Fitting a Nanobody to a DUF2116 Family Zinc-Ribbon Protein

A surface that mixes charged and hydrophobic side chains poses a double problem, since a binder must displace water from the nonpolar parts without stranding any charge. Such a surface, largely helical, was the site considered here on a DUF2116 family Zn-ribbon domain-containing protein from a Bacteroidales bacterium. All structures, and all reported gains and losses, were computational estimates rather than measurements.

The target sequence, possibly a single domain of the protein, was: MGYDKNIRKMPVCLECGNRIRYGRTDKKFCCEDCRTKHHNDLARAGRSFRNKVIAIINRNYEILDGILRMGMDSADLVDLSALGFAPGMVTSYRHIGKHDVFTCYDIKYIMTKTRIYSIVKINNLSVNLQIKTEMKDQ

The starting nanobody was: QVQLVESGGGLVQAGGSLRLSCAASGSGSSIRVAGWYRQAPGKQRDFLAVILETGGALYADSVKGRFTISRDNAKNTAYLQMNSLKVEDTAVYYCAAVTKANRGIRYWGQGTQVTVSS

Folding the sequences together gives this model.
Amino acid sequence: MGYDKNIRKMPVCLECGNRIRYGRTDKKFCCEDCRTKHHNDLARAGRSFRNKVIAIINRNYEILDGILRMGMDSADLVDLSALGFAPGMVTSYRHIGKHDVFTCYDIKYIMTKTRIYSIVKINNLSVNLQIKTEMKDQ
Amino acid sequence: QVQLVESGGGLVQAGGSLRLSCAASGSGSSIRVAGWYRQAPGKQRDFLAVILETGGALYADSVKGRFTISRDNAKNTAYLQMNSLKVEDTAVYYCAAVTKANRGIRYWGQGTQVTVSS
Repeated sequence: MGYDKNIRKMPVCLECGNRIRYGRTDKKFCCEDCRTKHHNDLARAGRSFRNKVIAIINRNYEILDGILRMGMDSADLVDLSALGFAPGMVTSYRHIGKHDVFTCYDIKYIMTKTRIYSIVKINNLSVNLQIKTEMKDQ
Repeated sequence: QVQLVESGGGLVQAGGSLRLSCAASGSGSSIRVAGWYRQAPGKQRDFLAVILETGGALYADSVKGRFTISRDNAKNTAYLQMNSLKVEDTAVYYCAAVTKANRGIRYWGQGTQVTVSS
């Protein structure tokens, strides 16, 4: 297989795959349309990824909210995982004393290796909004 | 006005089965989350099972393997199939639900008596 080195030096377009016929050997796109499409696709993929992460966090919230609304304050992680709960997908975390305290939006809970417990709705945002509103109206 | 109506309670021999129904009606009554609870005389109301909007279910340890919660969205109804009933299952059984239209309110049914005789 004795291919000419000059053929292998010309790059291919990152978008369409066609051999770039002119320009510098570090050229990445054959035309402006391919360059624009490639960059637009990358931006779309970035937005799509963030939406997927948000959807996972939203699913955790629906599971926790459903449990809380029915008067439960604890559950086994095995049972939650069977429902699609993703333990690492939280909106905040703090280690307080001996406990790992997590939030999913406005729901707070403590998590161990095998359980979540002390599930409660937090009202700090509502209280903070009321204080700010009263100060502005004065 | 959302109303929950339980049915299917009654007297049954130990080892027997019952199926409870909880039908939700009224404007904005579409069930988001439903659950079953029971209360024996002199005791606090105990959680039994919950069914989430997606169909996933959680059970109290005392009824796992014997009770099955389910739902029929077309009928706006939740069910509790109770198998292998024991005298200890004797209680008033309550349905509770949260609707899609008002996620801040948990509605309760009036309760249905289940009595398990030896």

Residues were numbered sequentially along each chain, without an antibody numbering scheme. A script chose the swaps and applied them to the current lead, initially this nanobody, which could not be placed reliably on the target.

The first step changed binder leucine 58 to alanine in CDR2 and amounted to a downgrade in predicted binding. The swap removed most of a hydrophobic side chain, but neither design had a dependable pose, so contacts could not explain the loss.

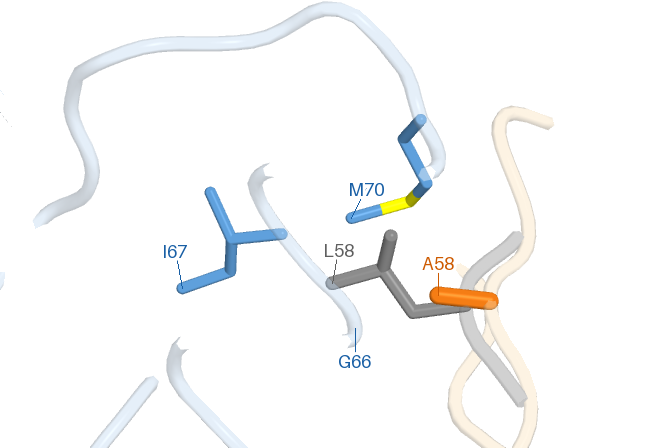
Binder leucine 58 to alanine near target Gly66, Ile67 and Met70, with the old binder laid onto the new pose, the old side chain gray, the new one orange and target residues blue. The close-ups each come from a single predicted structure, whose polar contacts are dashed; the text follows the consensus of the predictions, so the two can differ.

When arginine 32 to asparagine in CDR1 and leucine 52 to glycine in CDR2 were set against the current lead, the predicted advantage lay with the lead. A charge and a nonpolar side chain disappeared together, and the pose remained too uncertain to blame either.

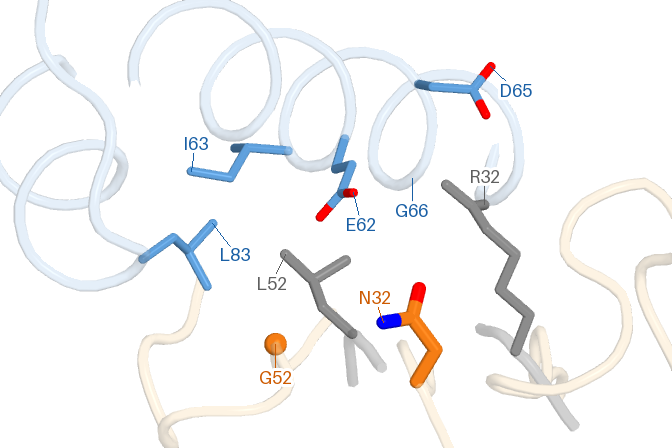
Arginine 32 to asparagine and leucine 52 to glycine, with target Glu62, Ile63, Asp65, Gly66 and Leu83.

The predicted result of valine 33 to leucine in CDR1 with glycine 104 to aspartate in CDR3 was, in a word, better. A defined pose emerged, in which binder Leu33 lay against target Gly66, Arg69 and Met70, while binder Asp104 formed a salt bridge with Arg69. Longer nonpolar reach and a complementary charge could both have helped, and both were carried forward.

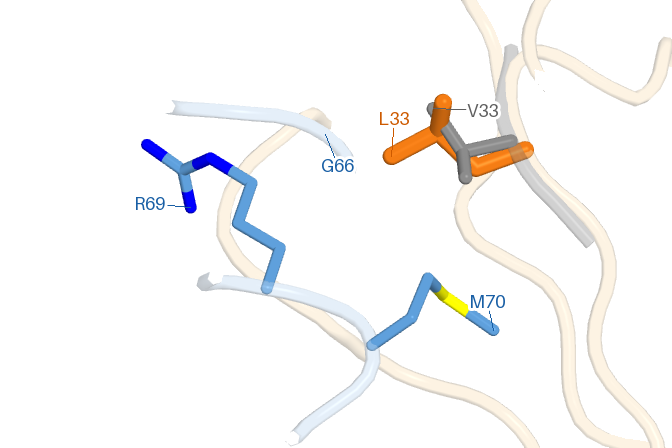
Valine 33 to leucine, with target Gly66, Arg69 and Met70.

With threonine 54 to aspartate in place in CDR2, the binder was predicted to outperform the current lead by a wide margin. The threonine had made no lasting contact, whereas the aspartate paired with target Arg59. This salt bridge apparently outweighed a lost contact between binder Leu52 and target Gly66, and the variant became the lead.

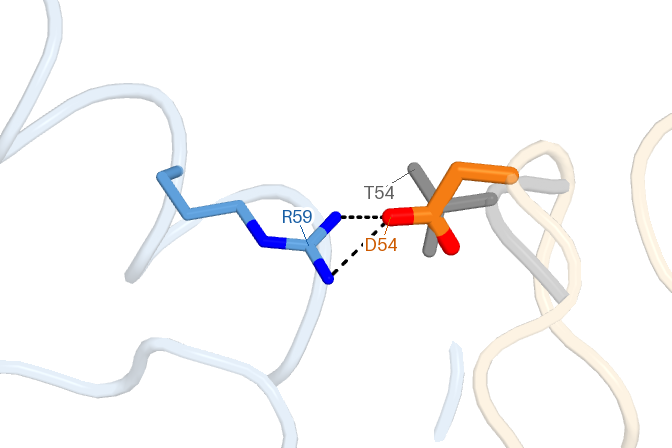
Threonine 54 to aspartate, with target Arg59.

The next set, leucine 52 to valine and arginine 103 to valine in CDR3, stood far below the current lead in predicted binding. Binder Leu52 had rested on target Ile63. Binder Arg103 had formed salt bridges with target Glu62 and Asp65 and a backbone hydrogen bond to Arg69, despite their like charges. Valine could supply neither leucine's reach nor arginine's charge, and the pose became uncertain.

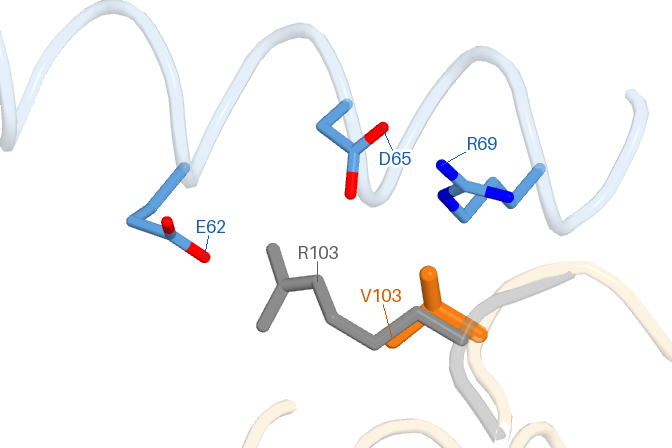
Arginine 103 to valine, laid onto the earlier pose, with target Glu62, Asp65 and Arg69.

Leucine 52 to proline with arginine 106 to lysine in CDR3 was a severe downgrade in modelled binding. Binder Arg106 had hydrogen-bonded to the backbone of target Arg69 and lain against Met70, but the variant had no trustworthy pose. Since lysine kept the charge, suspicion fell on proline, which could have distorted CDR2 and withdrawn it from target Ile63.

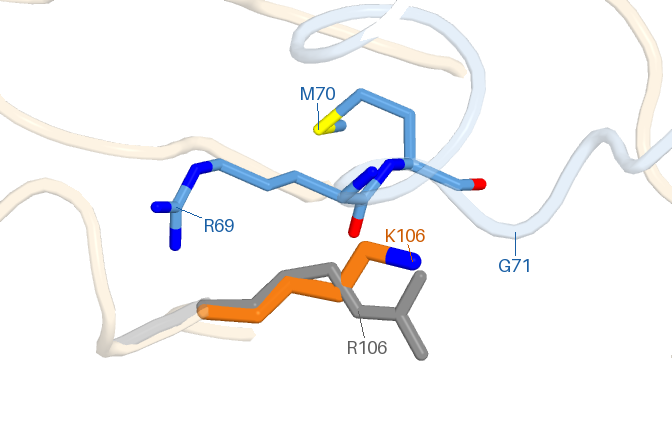
Arginine 106 to lysine, laid onto the earlier pose, with target Arg69, Met70 and Gly71.

Between the current lead and a variant carrying aspartate 54 to tryptophan and leucine 58 to lysine, the computed advantage went heavily to the lead. Tryptophan could not reproduce the salt bridge to target Arg59, and lysine put a charge where binder Leu58 had nestled among target Ile67, Met72, Asp79 and Leu83, a mostly nonpolar group. Either swap might have explained why no reliable pose remained.

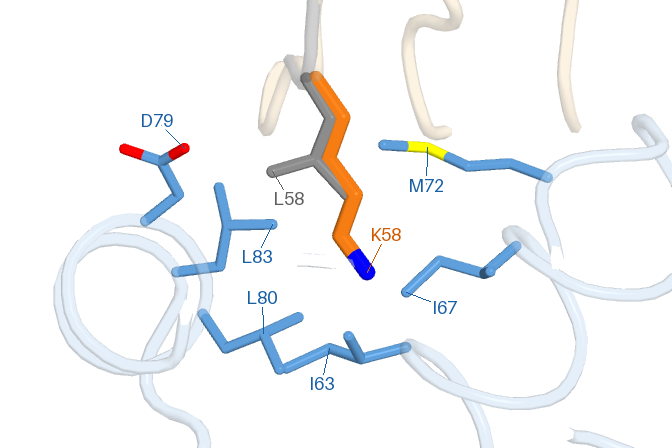
Leucine 58 to lysine, laid onto the earlier pose, with target Ile63, Ile67, Met72, Asp79, Leu80 and Leu83.

The verdict on leucine 33 to glycine with arginine 106 to leucine was much worse predicted binding. The pose shifted, and binder Gly33 only grazed target Met70. Binder Leu106 met target Met70, Met72 and Asp79 but lacked the hydrogen bond to Arg69, while binder Arg32 lost both its salt bridge to target Asp65 and its unfavorable proximity to Arg69. The new packing seemed poor compensation.

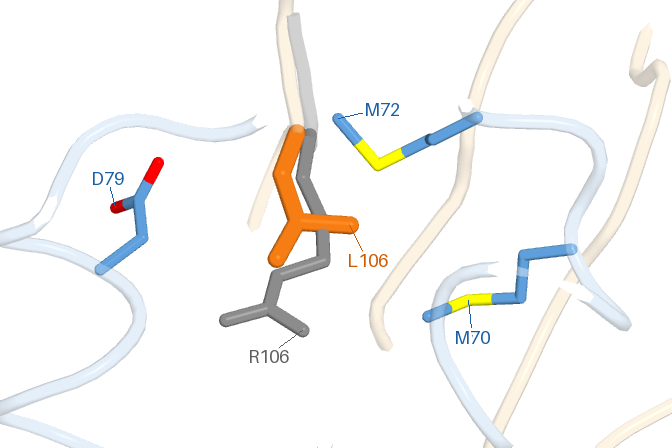
Arginine 106 to leucine, with the old binder laid onto the new pose, beside target Met70, Met72 and Asp79.

Carrying leucine 52 to threonine and alanine 96 to valine in CDR3, the binder was expected to underperform the current lead badly. It could no longer be placed with confidence. Threonine offered target Ile63 a shorter, more polar partner, and valine added bulk where alanine had just brushed target Met70. Every replacement of Leu52 had accompanied a loss, although never as a lone swap.

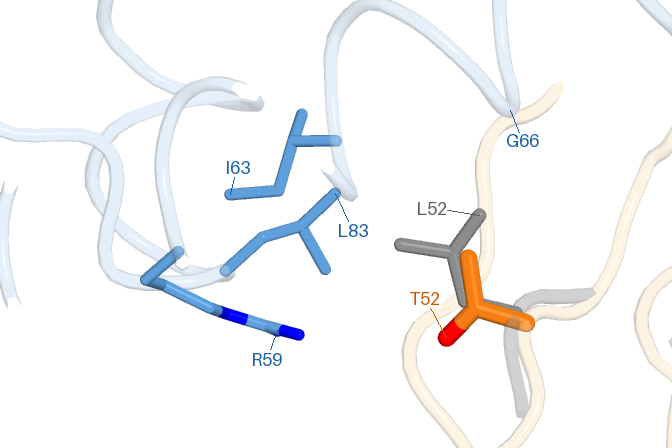
Leucine 52 to threonine, laid onto the earlier pose, with target Arg59, Ile63, Gly66 and Leu83.

The combination of leucine 33 to aspartate and alanine 57 to phenylalanine in CDR2 ranked below the current lead in computed binding. Of the leucine's partners, binder Asp33 kept only target Met70, an unlikely match for a carboxylate, and Phe57 merely skimmed target Leu83, as alanine had. Binder Leu52 moved from target Ile63 to Gly66 and Ile67, and binder Val98 reached Met70, but Arg32 again lost its bridge to target Asp65.

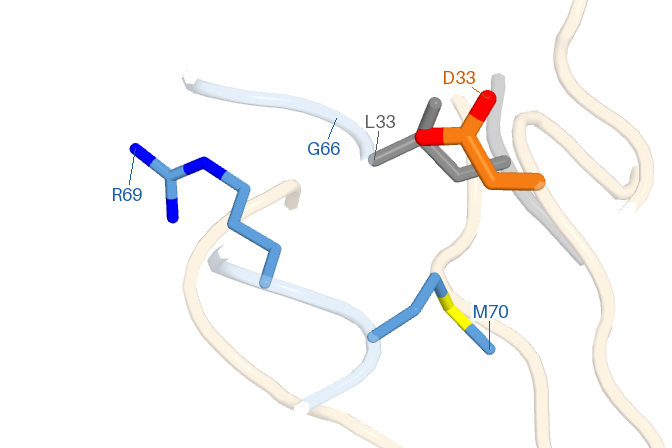
Leucine 33 to aspartate, with target Gly66, Arg69 and Met70.

Tyrosine 59 to tryptophan in CDR2 counted as a downgrade in predicted binding. The tyrosine had only a faint contact with target Met72, and the tryptophan had no persistent one. So small a difference did little to explain the result.

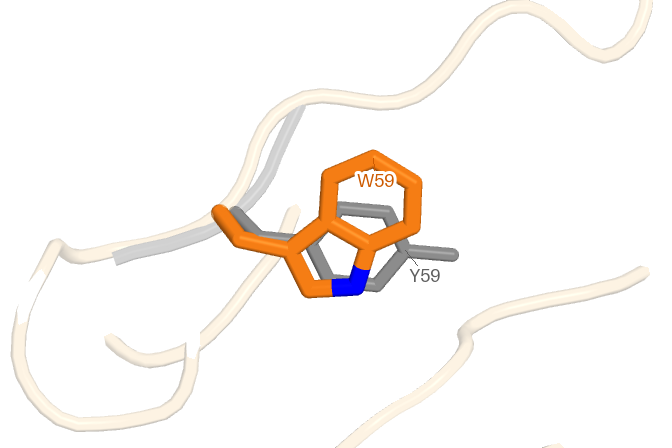
Tyrosine 59 to tryptophan, with no target residue close enough to be drawn.

For arginine 106 to tryptophan, the predicted advantage belonged overwhelmingly to the current lead. This swap alone left the pose unresolved. A rigid, neutral ring was presumably a poor substitute for a flexible cation that could lie along target Met70 while reaching the backbone of Arg69.

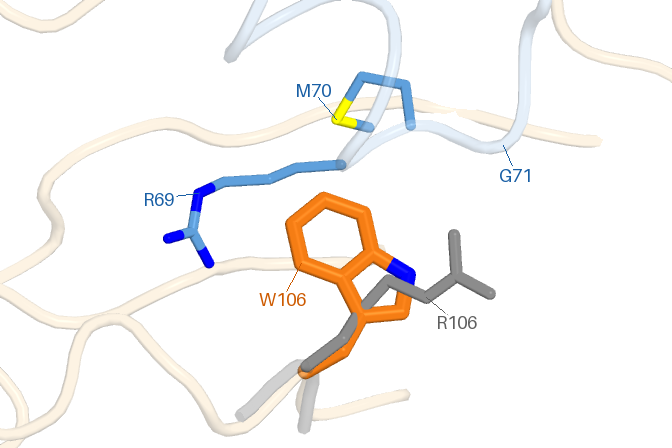
Arginine 106 to tryptophan, with target Arg69, Met70 and Gly71.

Valine 50 to leucine in CDR2 with arginine 106 to lysine could be summed up as far better in predicted binding. Binder Val50 had touched only target Met70, whereas Leu50 also reached Ile67 and Met72. Lys106 preserved the arginine's contacts, and binder Asp61 no longer sat near the like-charged target Asp76. Fuller hydrophobic packing was a plausible cause, though neither swap was tested alone, and both entered the lead.

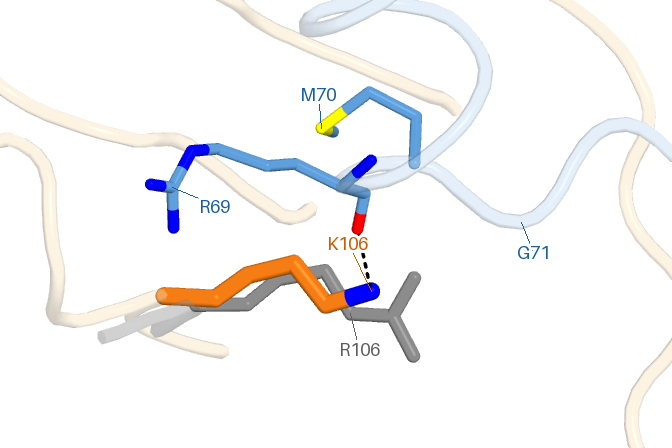
Arginine 106 to lysine, with target Arg69, Met70 and Gly71.

Once given alanine 57 to isoleucine, the binder was predicted to fall far short of the current lead. Its contact with target Leu83 stayed marginal, while binder Leu50 lost target Met72 and binder Leu58 lost Leu80 and Leu83. The added bulk seemed to disturb its neighbors' packing without contributing any.

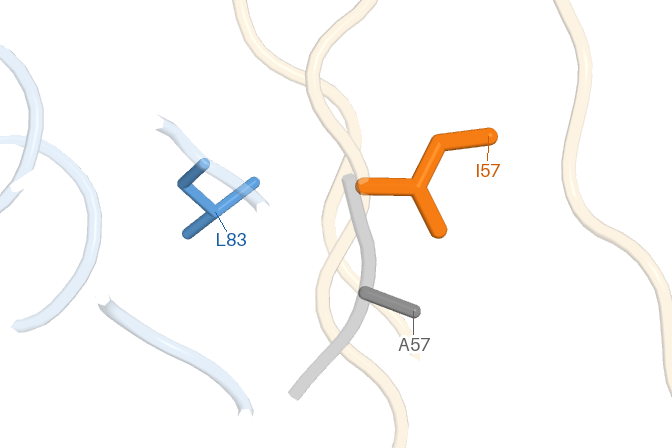
Alanine 57 to isoleucine, with target Leu83.

The pairing of tyrosine 59 to leucine and aspartate 104 to tyrosine stood well beneath the current lead in modelled binding, a large loss. Binder Leu59 gave up the light contact with target Met72, and Tyr104 lay against target Arg69 without the salt bridge. Binder Arg32 also lost target Glu62, and Leu33 lost Gly66 and Arg69, suggesting that CDR1 had loosened too.

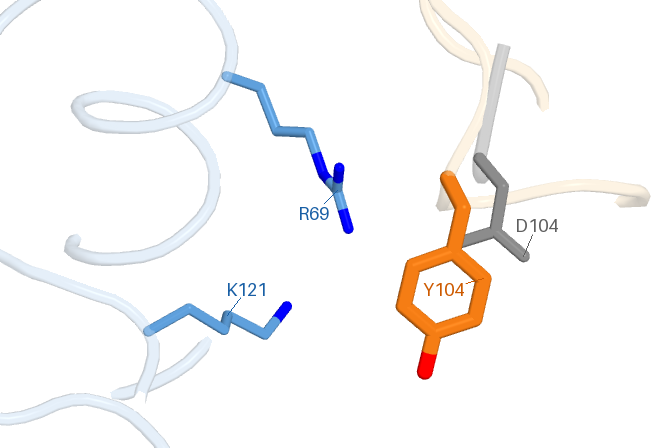
Aspartate 104 to tyrosine, with target Arg69 and Lys121.

The best design overall therefore carried Leu33, Leu50, Asp54, Asp104 and Lys106. It had a confidently modelled interface and was predicted to bind far better than the start.

Its sequence was: QVQLVESGGGLVQAGGSLRLSCAASGSGSSIRLAGWYRQAPGKQRDFLALILEDGGALYADSVKGRFTISRDNAKNTAYLQMNSLKVEDTAVYYCAAVTKANRDIKYWGQGTQVTVSS

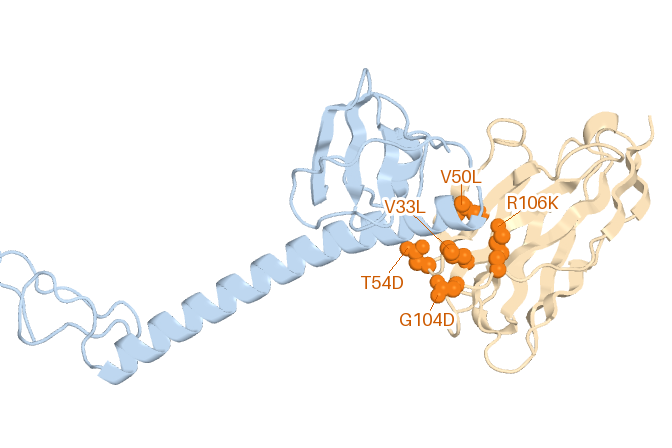
The final complex, with the target pale blue, the binder pale orange and side chains that differ from the start as orange spheres.

The predictions favored a hydrophobic center ringed by matched charges. Binder leucines at 50 and 58, assisted by framework Tyr37 and Phe47, covered the patch formed by target Ile67, Met70, Met72, Leu80 and Leu83. Leucine also suited position 33, against target Gly66 and Arg69, and position 52, against Ile63. Around this center, the models preferred binder aspartates at 54 and 104 for target Arg59 and Arg69, and arginines at 32 and 103 for target Glu62 and Asp65, with framework Lys64 meeting target Asp79. Position 106 called for a long, flexible cation able to reach the backbone of target Arg69.

The predictions disfavored bulk at binder position 57, replacement of binder Tyr59 and tryptophan at 106. On evidence drawn mostly from paired swaps, they also argued against shortening the interface leucines, making them polar or removing the charges that formed salt bridges.